Engineer: The target is a DUF924 domain-containing protein from Gammaproteobacteria.

Target sequence: MSTVPIKPTDILDYWYSDFMQKHWFASTPALDELALVIVLDQFPLNMFRGKPESFRTERKAIDVTLNALKKGFDKQLSKDRLSFLFMPLMHSEKLEEQDLSVALFHRYGLTGNIKFAEHHREIVRMYGRFPHRNAILGRKSIPAEIEYLASKDAFKG

Starting binder: SDDDAEFGFFGSGKEGALMMAKAIIFVLLVMKARLKNIKKAIKKADGKEAKKLKARYKRDKKYYKLLLAYLKALMEKYGIDDPETMSDYNYLAN

Structure prediction before any mutation:
């Protein structure tokens, strides 16, 4: 593991750079953007759990999702793929992006995950951020967050 | 419970791992299509352009193989062997 020739940051930088040149080889734009969102949002969270690298490309993933929505790519994808496209919004620490997330999950009837989207939004509404990330990111928790993190209801990531 | 969110949004255990595997399979399918397009472009290019495309193909193929190996390890760790996922893996591996 420690001798892997390709580091997490190298993988993310490579894939982001190459997928952003999507027009070069005439692939389907909506599918290319979806793949890029998954690489920027889901892969770091699952491959680098508990490390700051989990969140390194979150803003980029959110921006790709927002751009895809502006281009109408959500209307070109099947329902089973839309939750992946919208998921970076559910990871956002900005309430307006959380509101958009919940609205999109409802709009497209993504019923299996609406509760998760609403739960994420409630955390950001209450604290302005995800308290479980504080220790990972070296952020000092405030008393209300410390109490939340000690509760059995705490979201751990 | 300590079992919560092993794979974040995807959940935990074998079910969460299956959702992650499906996400990886999708990304690999997109990468495979892009590699095929690069290969076609190499056939049409000459000189310096062909050399640049071959270097790009080699680099992209390297990352494809790494992600495919990660998928296989994930499937083995969690016992993922359903017919659809195995079929996708076999297609991607060949």
């Amino acid at each position: 593991m420690s001798t892997v020739p390709i580091k997490p940051t190298d993988i993310l930088d490579y894939w982001y750079s190459d997928f952003m040149q999507k027009h070069w080889f005439a692939s389907t734009p909506a599918l290319d953007e979806l793949a890029l969102v998954i690489v920027l949002d889901q892969f770091p969270l699952n491959m680098f759990r508990g490390k700051p690298e989990s969140f390194r490309t979150e803003r980029k993933a959110i921006d790709v999702t927002l751009n895809a929505l502006k281009k109408g790519f959500d209307k070109q994808l099947s329902k089973d793929r839309l939750s992946f496209l919208f998921m970076p919004l559910m990871h956002s620490e900005k309430l307006e992006e959380q509101d958009l997330s919940v609205a999109l999950f409802h709009r497209y009837g993504l019923t299996g995950n609406i509760k998760f989207a609403e739960h994420h939004r409630e955390i950001v509404r209450m604290y302005g951020r995800f308290p479980h990330r504080n220790a990972i990111l070296g952020r000092k928790s405030i008393p209300a967050e410390i109490e939340y993190l000690a509760s059995k209801d705490a979201f751990k990531g | 419970s300590d079992d919560d969110a092993e794979f974040g949004f995807f959940g935990s255990g074998k079910e969460g791992a299956l959702m992650m595997a499906k996400a990886i399979i999708f990304v690999l399918l997109v990468m495979k299509a892009r590699l095929k397009n690069i290969k076609k472009a190499i056939k049409k290019a000459d000189g310096k352009e062909a050399k640049k495309l071959k270097a790009r193909y080699k680099r992209d193929k390297k990352y494809y193989k790494l992600l495919l190996a990660y998928l296989k390890a994930l499937m083995e760790k969690y016992g993922i062997d359903d017919p659809e996922t195995m079929s996708d893996y076999n297609y991607l591996a060949n």

Every structure and every effect on binding here is a computational prediction, not a measurement.

Is F9L with M31W favourable for binding?

Analyst: No, it is predicted to be very unfavourable. The binder's loop residue Phe9 rests against target Ser83, Met87, Met90 and Asn113, while its Met31, in helix 1, grazes target Trp15. The mutant has no reliable pose, so contacts cannot show whether the lost ring or the added bulk is responsible. The starting binder remains our template.

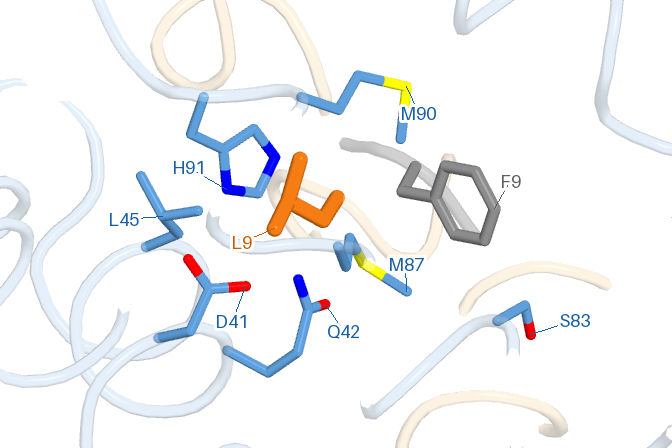
F9L laid onto the template's pose, with the old side chain gray, the new one orange and target residues, including Ser83, Met87 and Met90, blue. The close-ups each come from a single predicted structure, whose polar contacts are dashed; the text goes by what most predictions agree on, which may be fewer bonds.

Engineer: Does D60F with L66V hurt binding?

Analyst: Yes, predicted binding suffers. In binder helix 2, Asp60 hydrogen-bonds to target Tyr14, and Leu66 meets target Ile6. Phenylalanine cannot make that bond, valine has less reach, and neither keeps a steady contact. The pose shifts, and the binder's loop loses target Gln42, Arg49 and Asn113.

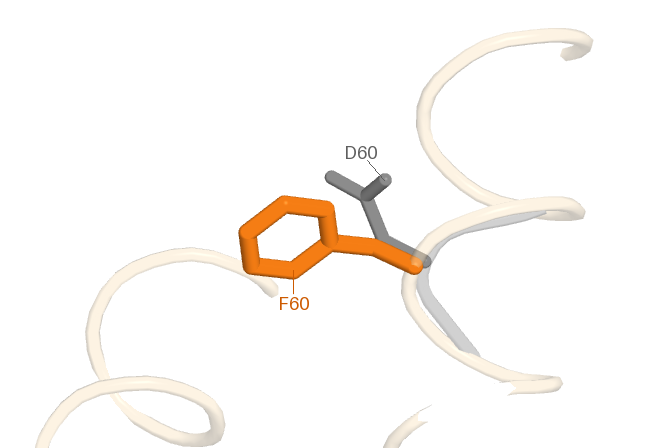
D60F, with the old binder laid onto the new pose and no target residue near enough to draw.

Engineer: Will R34A with Y63H let the binder engage more strongly?

Analyst: No, less strongly, according to the prediction. Binder position 34 only brushes the target either way, and His63 keeps the tyrosine's contact with target Tyr14. The losses lie elsewhere: binder Ile38 and Leu53 leave target Phe25, and binder Arg56 loses its hydrogen bond to target Gln21.

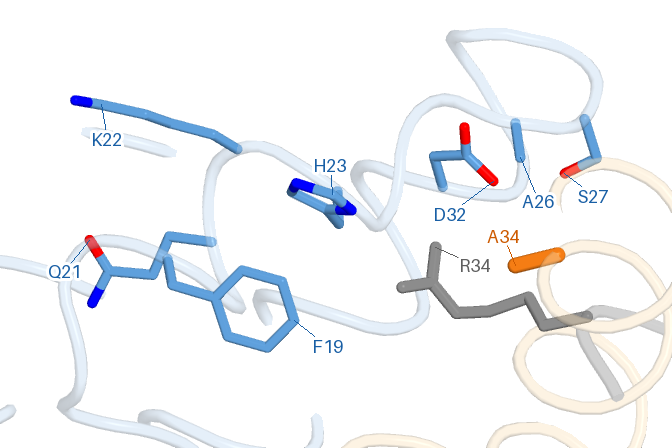
R34A near target Ala26, Ser27 and Asp32.

Engineer: What would you expect from Y63L alone?

Analyst: Expect weaker binding. The leucine still meets target Tyr14 and adds Ile11, but binder Arg56 lets go of target Gln21 and Phe25. The larger tyrosine ring may seat helix 2 in a way that hydrophobic contact alone does not.

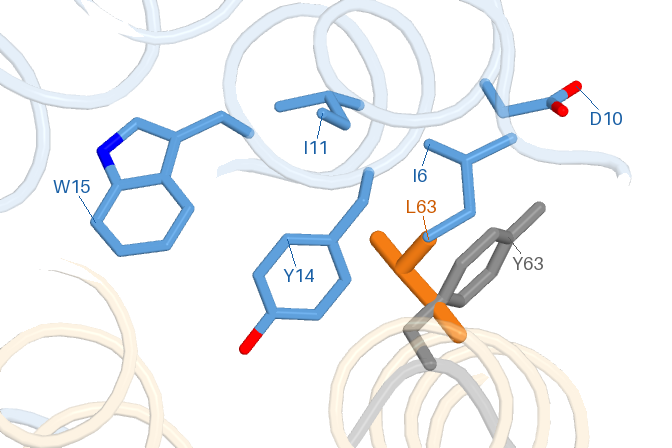
Y63L near target Ile11 and Tyr14.

Engineer: Is F26Y with L53K a favourable change?

Analyst: No, the prediction is strongly unfavourable, with no dependable pose. Binder Phe26, in helix 1, sits among target Leu31, Leu34, Ala35, Ile38 and Arg81, and binder Leu53, in helix 2, lies against target Phe25. Both edits bring polar groups to largely greasy contacts, so either could be at fault.

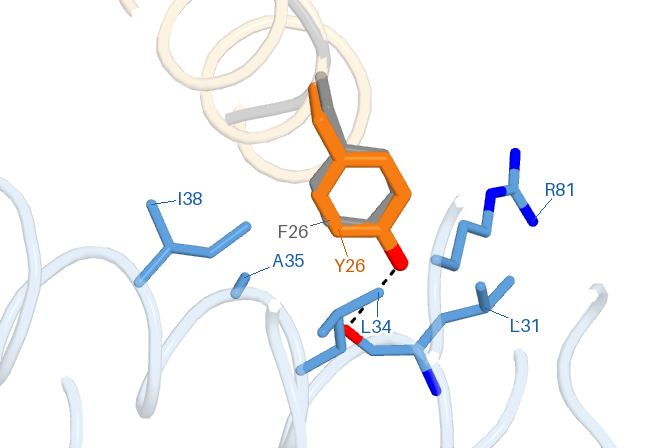
F26Y near target Leu31, Leu34, Ile38 and Arg81.

Engineer: Before I order F9M with V27M, does it hurt binding?

Analyst: Yes, modelled binding suffers badly, and the mutant cannot be placed with confidence. Binder Val27, in helix 1, fits against target Ala35, Ile38, Val39 and Phe43. A longer methionine might crowd that patch, but its effect cannot be separated from replacing the binder's Phe9 ring.

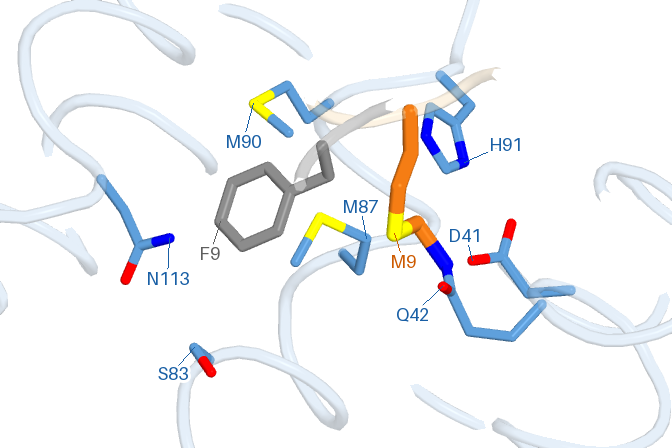
F9M near target Ser83, Met87 and Met90.

Engineer: Will N37W with Y63L give a stronger hold?

Analyst: No, a weaker one is predicted. Binder Asn37, in helix 1, touches target Phe25 and hydrogen-bonds to its backbone. Tryptophan does neither, and binder Ile38 and Leu53 lose that residue too, despite new helix 2 contacts with target Pro5 and Ile6. Binder Leu63 still meets target Tyr14, but Y63L is unfavourable alone, so the share due to N37W is unclear.

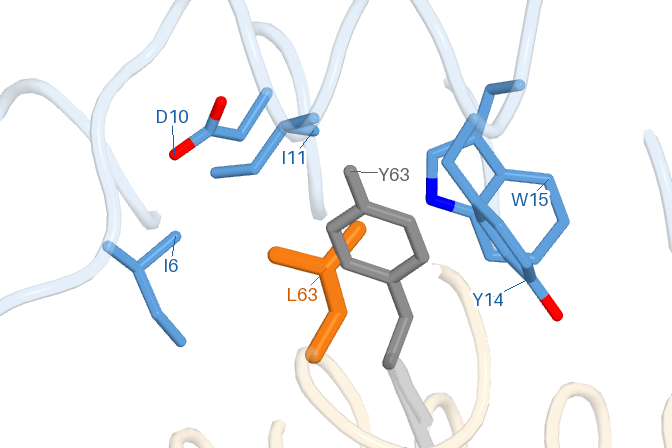
Y63L near target Ile6, Ile11 and Tyr14.

Engineer: What should I expect from G8Q with F26W?

Analyst: Expect much weaker binding, with no trustworthy pose. The binder's loop residue Gly8 skims target Asn46, Arg49 and Gly157. Glutamine may restrict that loop, or tryptophan may overfill the site that holds binder Phe26.

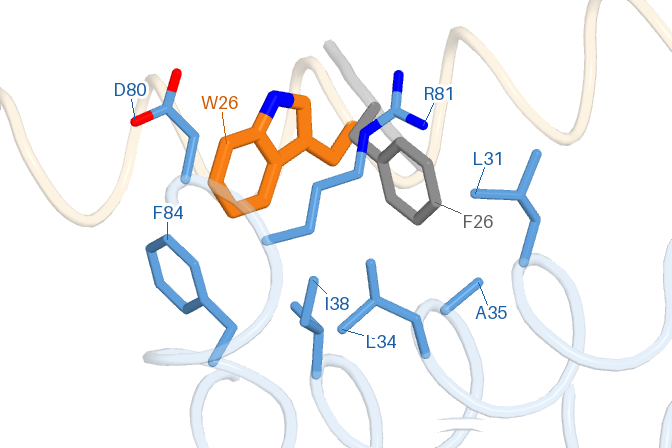
F26W near target Leu31, Leu34, Ile38 and Arg81.

Engineer: Would E6D with D60I be favourable?

Analyst: No, it is computed to be highly unfavourable. Binder Glu6 bonds to target Arg49 through its backbone, which aspartate could in principle preserve. Isoleucine, however, cannot replace the hydrogen bond from binder Asp60 to target Tyr14. The pose is too uncertain to confirm that explanation.

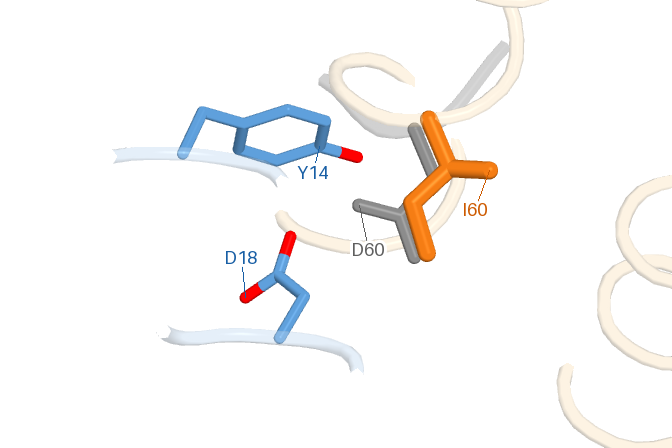
D60I laid onto the template's pose, near target Tyr14 and Asp18.

Engineer: Does F7L with F9G harm binding?

Analyst: No, it is predicted to help, and this mutant becomes the template. Binder position 7 stays peripheral, and Gly9 only skims the surface the ring covered. Yet the loop gains backbone hydrogen bonds, from binder Glu6 to target Gly157 and binder Gly8 to target Gln42. Binder Met19 also reaches target Phe84, though the bond to target Gln21 goes. Glycine's flexibility may let the loop settle, but neither edit is isolated.

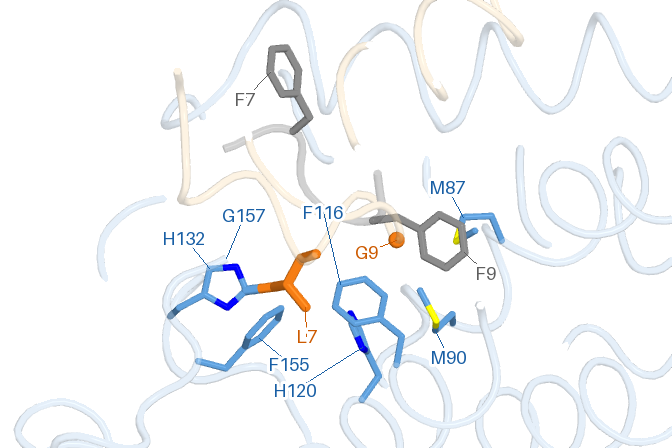
F9G and F7L near target Met87, Met90, Phe116 and Gly157.

Engineer: Will K22E with R34M make that template engage more strongly?

Analyst: No, far less strongly in the prediction. Binder position 22 has no steady contact with either charge. Binder Arg34 now lies against target Phe25 with a backbone-to-backbone hydrogen bond, whereas methionine meets target Phe19 and Ala26. Contacts with target Phe84, Met87 and Gly157 also vanish, suggesting a disturbance well beyond these helix 1 positions.

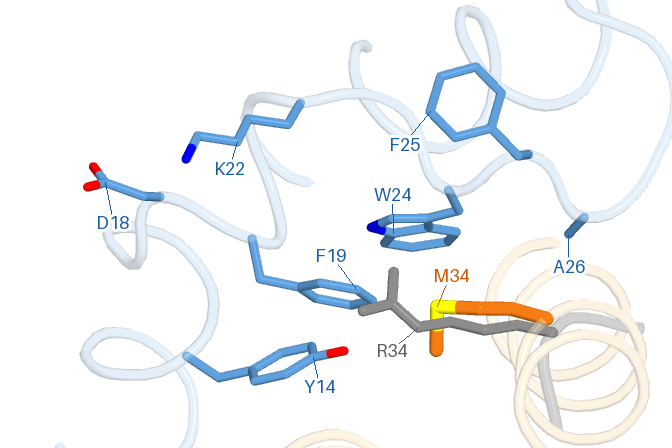
R34M near target Phe19, Phe25 and Ala26.

Engineer: What would you expect if M20E were applied?

Analyst: Expect stronger binding, so it joins the template. Binder Met20, in helix 1, touches target Phe43 and Asn46, and glutamate keeps only Asn46. Elsewhere, binder Val30 and Arg34 gain target Trp15, and binder Tyr63 gains target Ile11. A polar side chain may suit the neighbouring asparagine, but the local contacts do not clearly explain the gain.

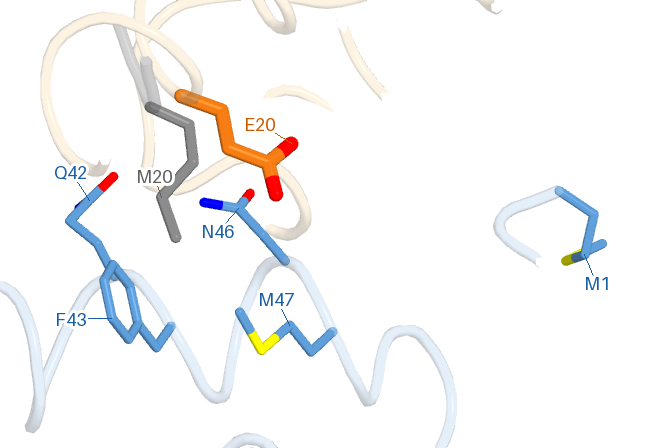
M20E near target Phe43 and Asn46.

Engineer: Could you say whether V30Y with Y63I is favourable?

Analyst: It is predicted to be unfavourable. Binder Tyr30 keeps target Ala35 and trades Trp15 for a hydrogen bond to target Asp32. Binder Ile63 loses the tyrosine's contacts with target Asp10, Ile11 and Tyr14, while binder Arg34 loses target Trp15 and a salt bridge to Asp18. The new bond apparently cannot compensate.

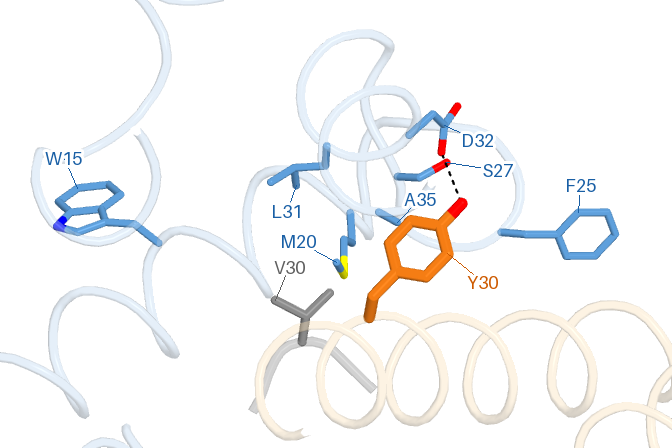
V30Y near target Trp15, Asp32 and Ala35.

Engineer: Before D4E with F10L goes on the order sheet, does it hurt?

Analyst: Yes, computed binding suffers. Binder position 4 is marginal with either acid, but its loop neighbour Phe10 nestles against target Gln42, Ser83, Phe84 and Met87. Leucine holds none of them steadily, and binder Gly8 loses its bond to target Gln42. The missing ring is the likelier cause, though the edits come together.

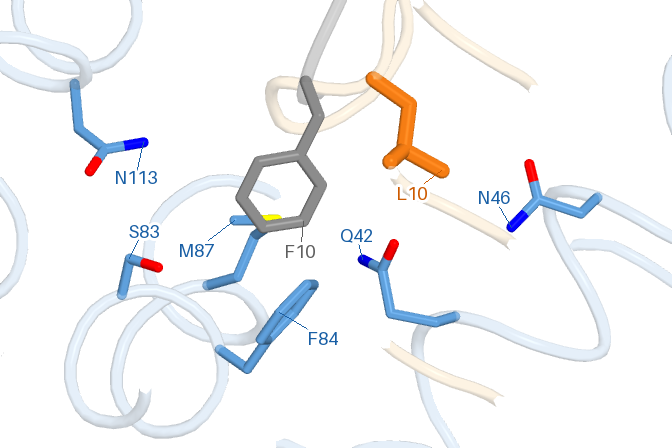
F10L near target Gln42, Ser83, Phe84 and Met87.

Engineer: Will L7F with M31V strengthen engagement?

Analyst: Yes, stronger binding is predicted, and both edits are kept. Binder Phe7 touches target Asn46, as the leucine does in the template. Binder Val31 gives up methionine's contacts with target Tyr14 and Trp15, binder Val30 and Arg34 also leave Trp15, and binder Ala5 moves from target Phe155 to Arg49. These changes offer no clear reason for the improvement.

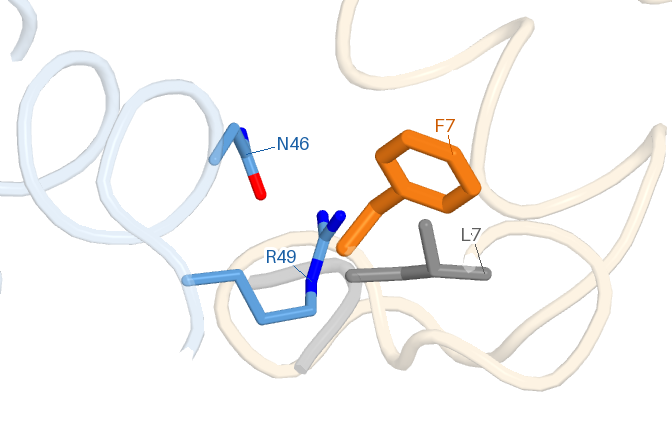
L7F near target Asn46 and Arg49.

Engineer: Which design is best overall?

Analyst: That last mutant, which carries F9G, M20E and M31V, with position 7 back to phenylalanine. It has a confidently modelled interface and is predicted to bind far better than the start.

Final binder: SDDDAEFGGFGSGKEGALMEAKAIIFVLLVVKARLKNIKKAIKKADGKEAKKLKARYKRDKKYYKLLLAYLKALMEKYGIDDPETMSDYNYLAN

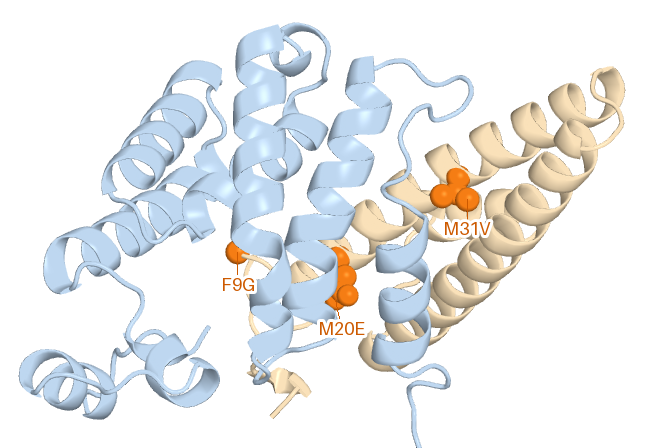
The final complex, with the target pale blue, the binder pale orange and side chains that differ from the start as orange spheres.

Engineer: What does this target want from a binder?

Analyst: The predictions favour a hydrophobic centre on helix 1, with binder Ala23, Ile24, Phe26, Val27 and Val30 covering the patch around target Ala35, Ile38, Phe43 and Phe84. In the binder's loop, they favour aromatic Phe10 beside glycines at 8 and 9, with the Gly8 backbone bonding to target Gln42, Asn46 and His91.

Around that centre, they favour binder Glu20 beside target Asn46, binder Arg34 paired with target Asp32, and binder Asn37, Ile38 and Leu53 around target Phe25. Target Tyr14 appears to want a hydrogen-bonding Asp60 and an aromatic Tyr63 from the binder.

They argue against leucine at binder position 63. More tentatively, because those edits come in pairs, they argue against enlarging binder residues 8, 26 or 27, removing the ring at 10, or placing hydrophobic side chains at 34, 37 or 60.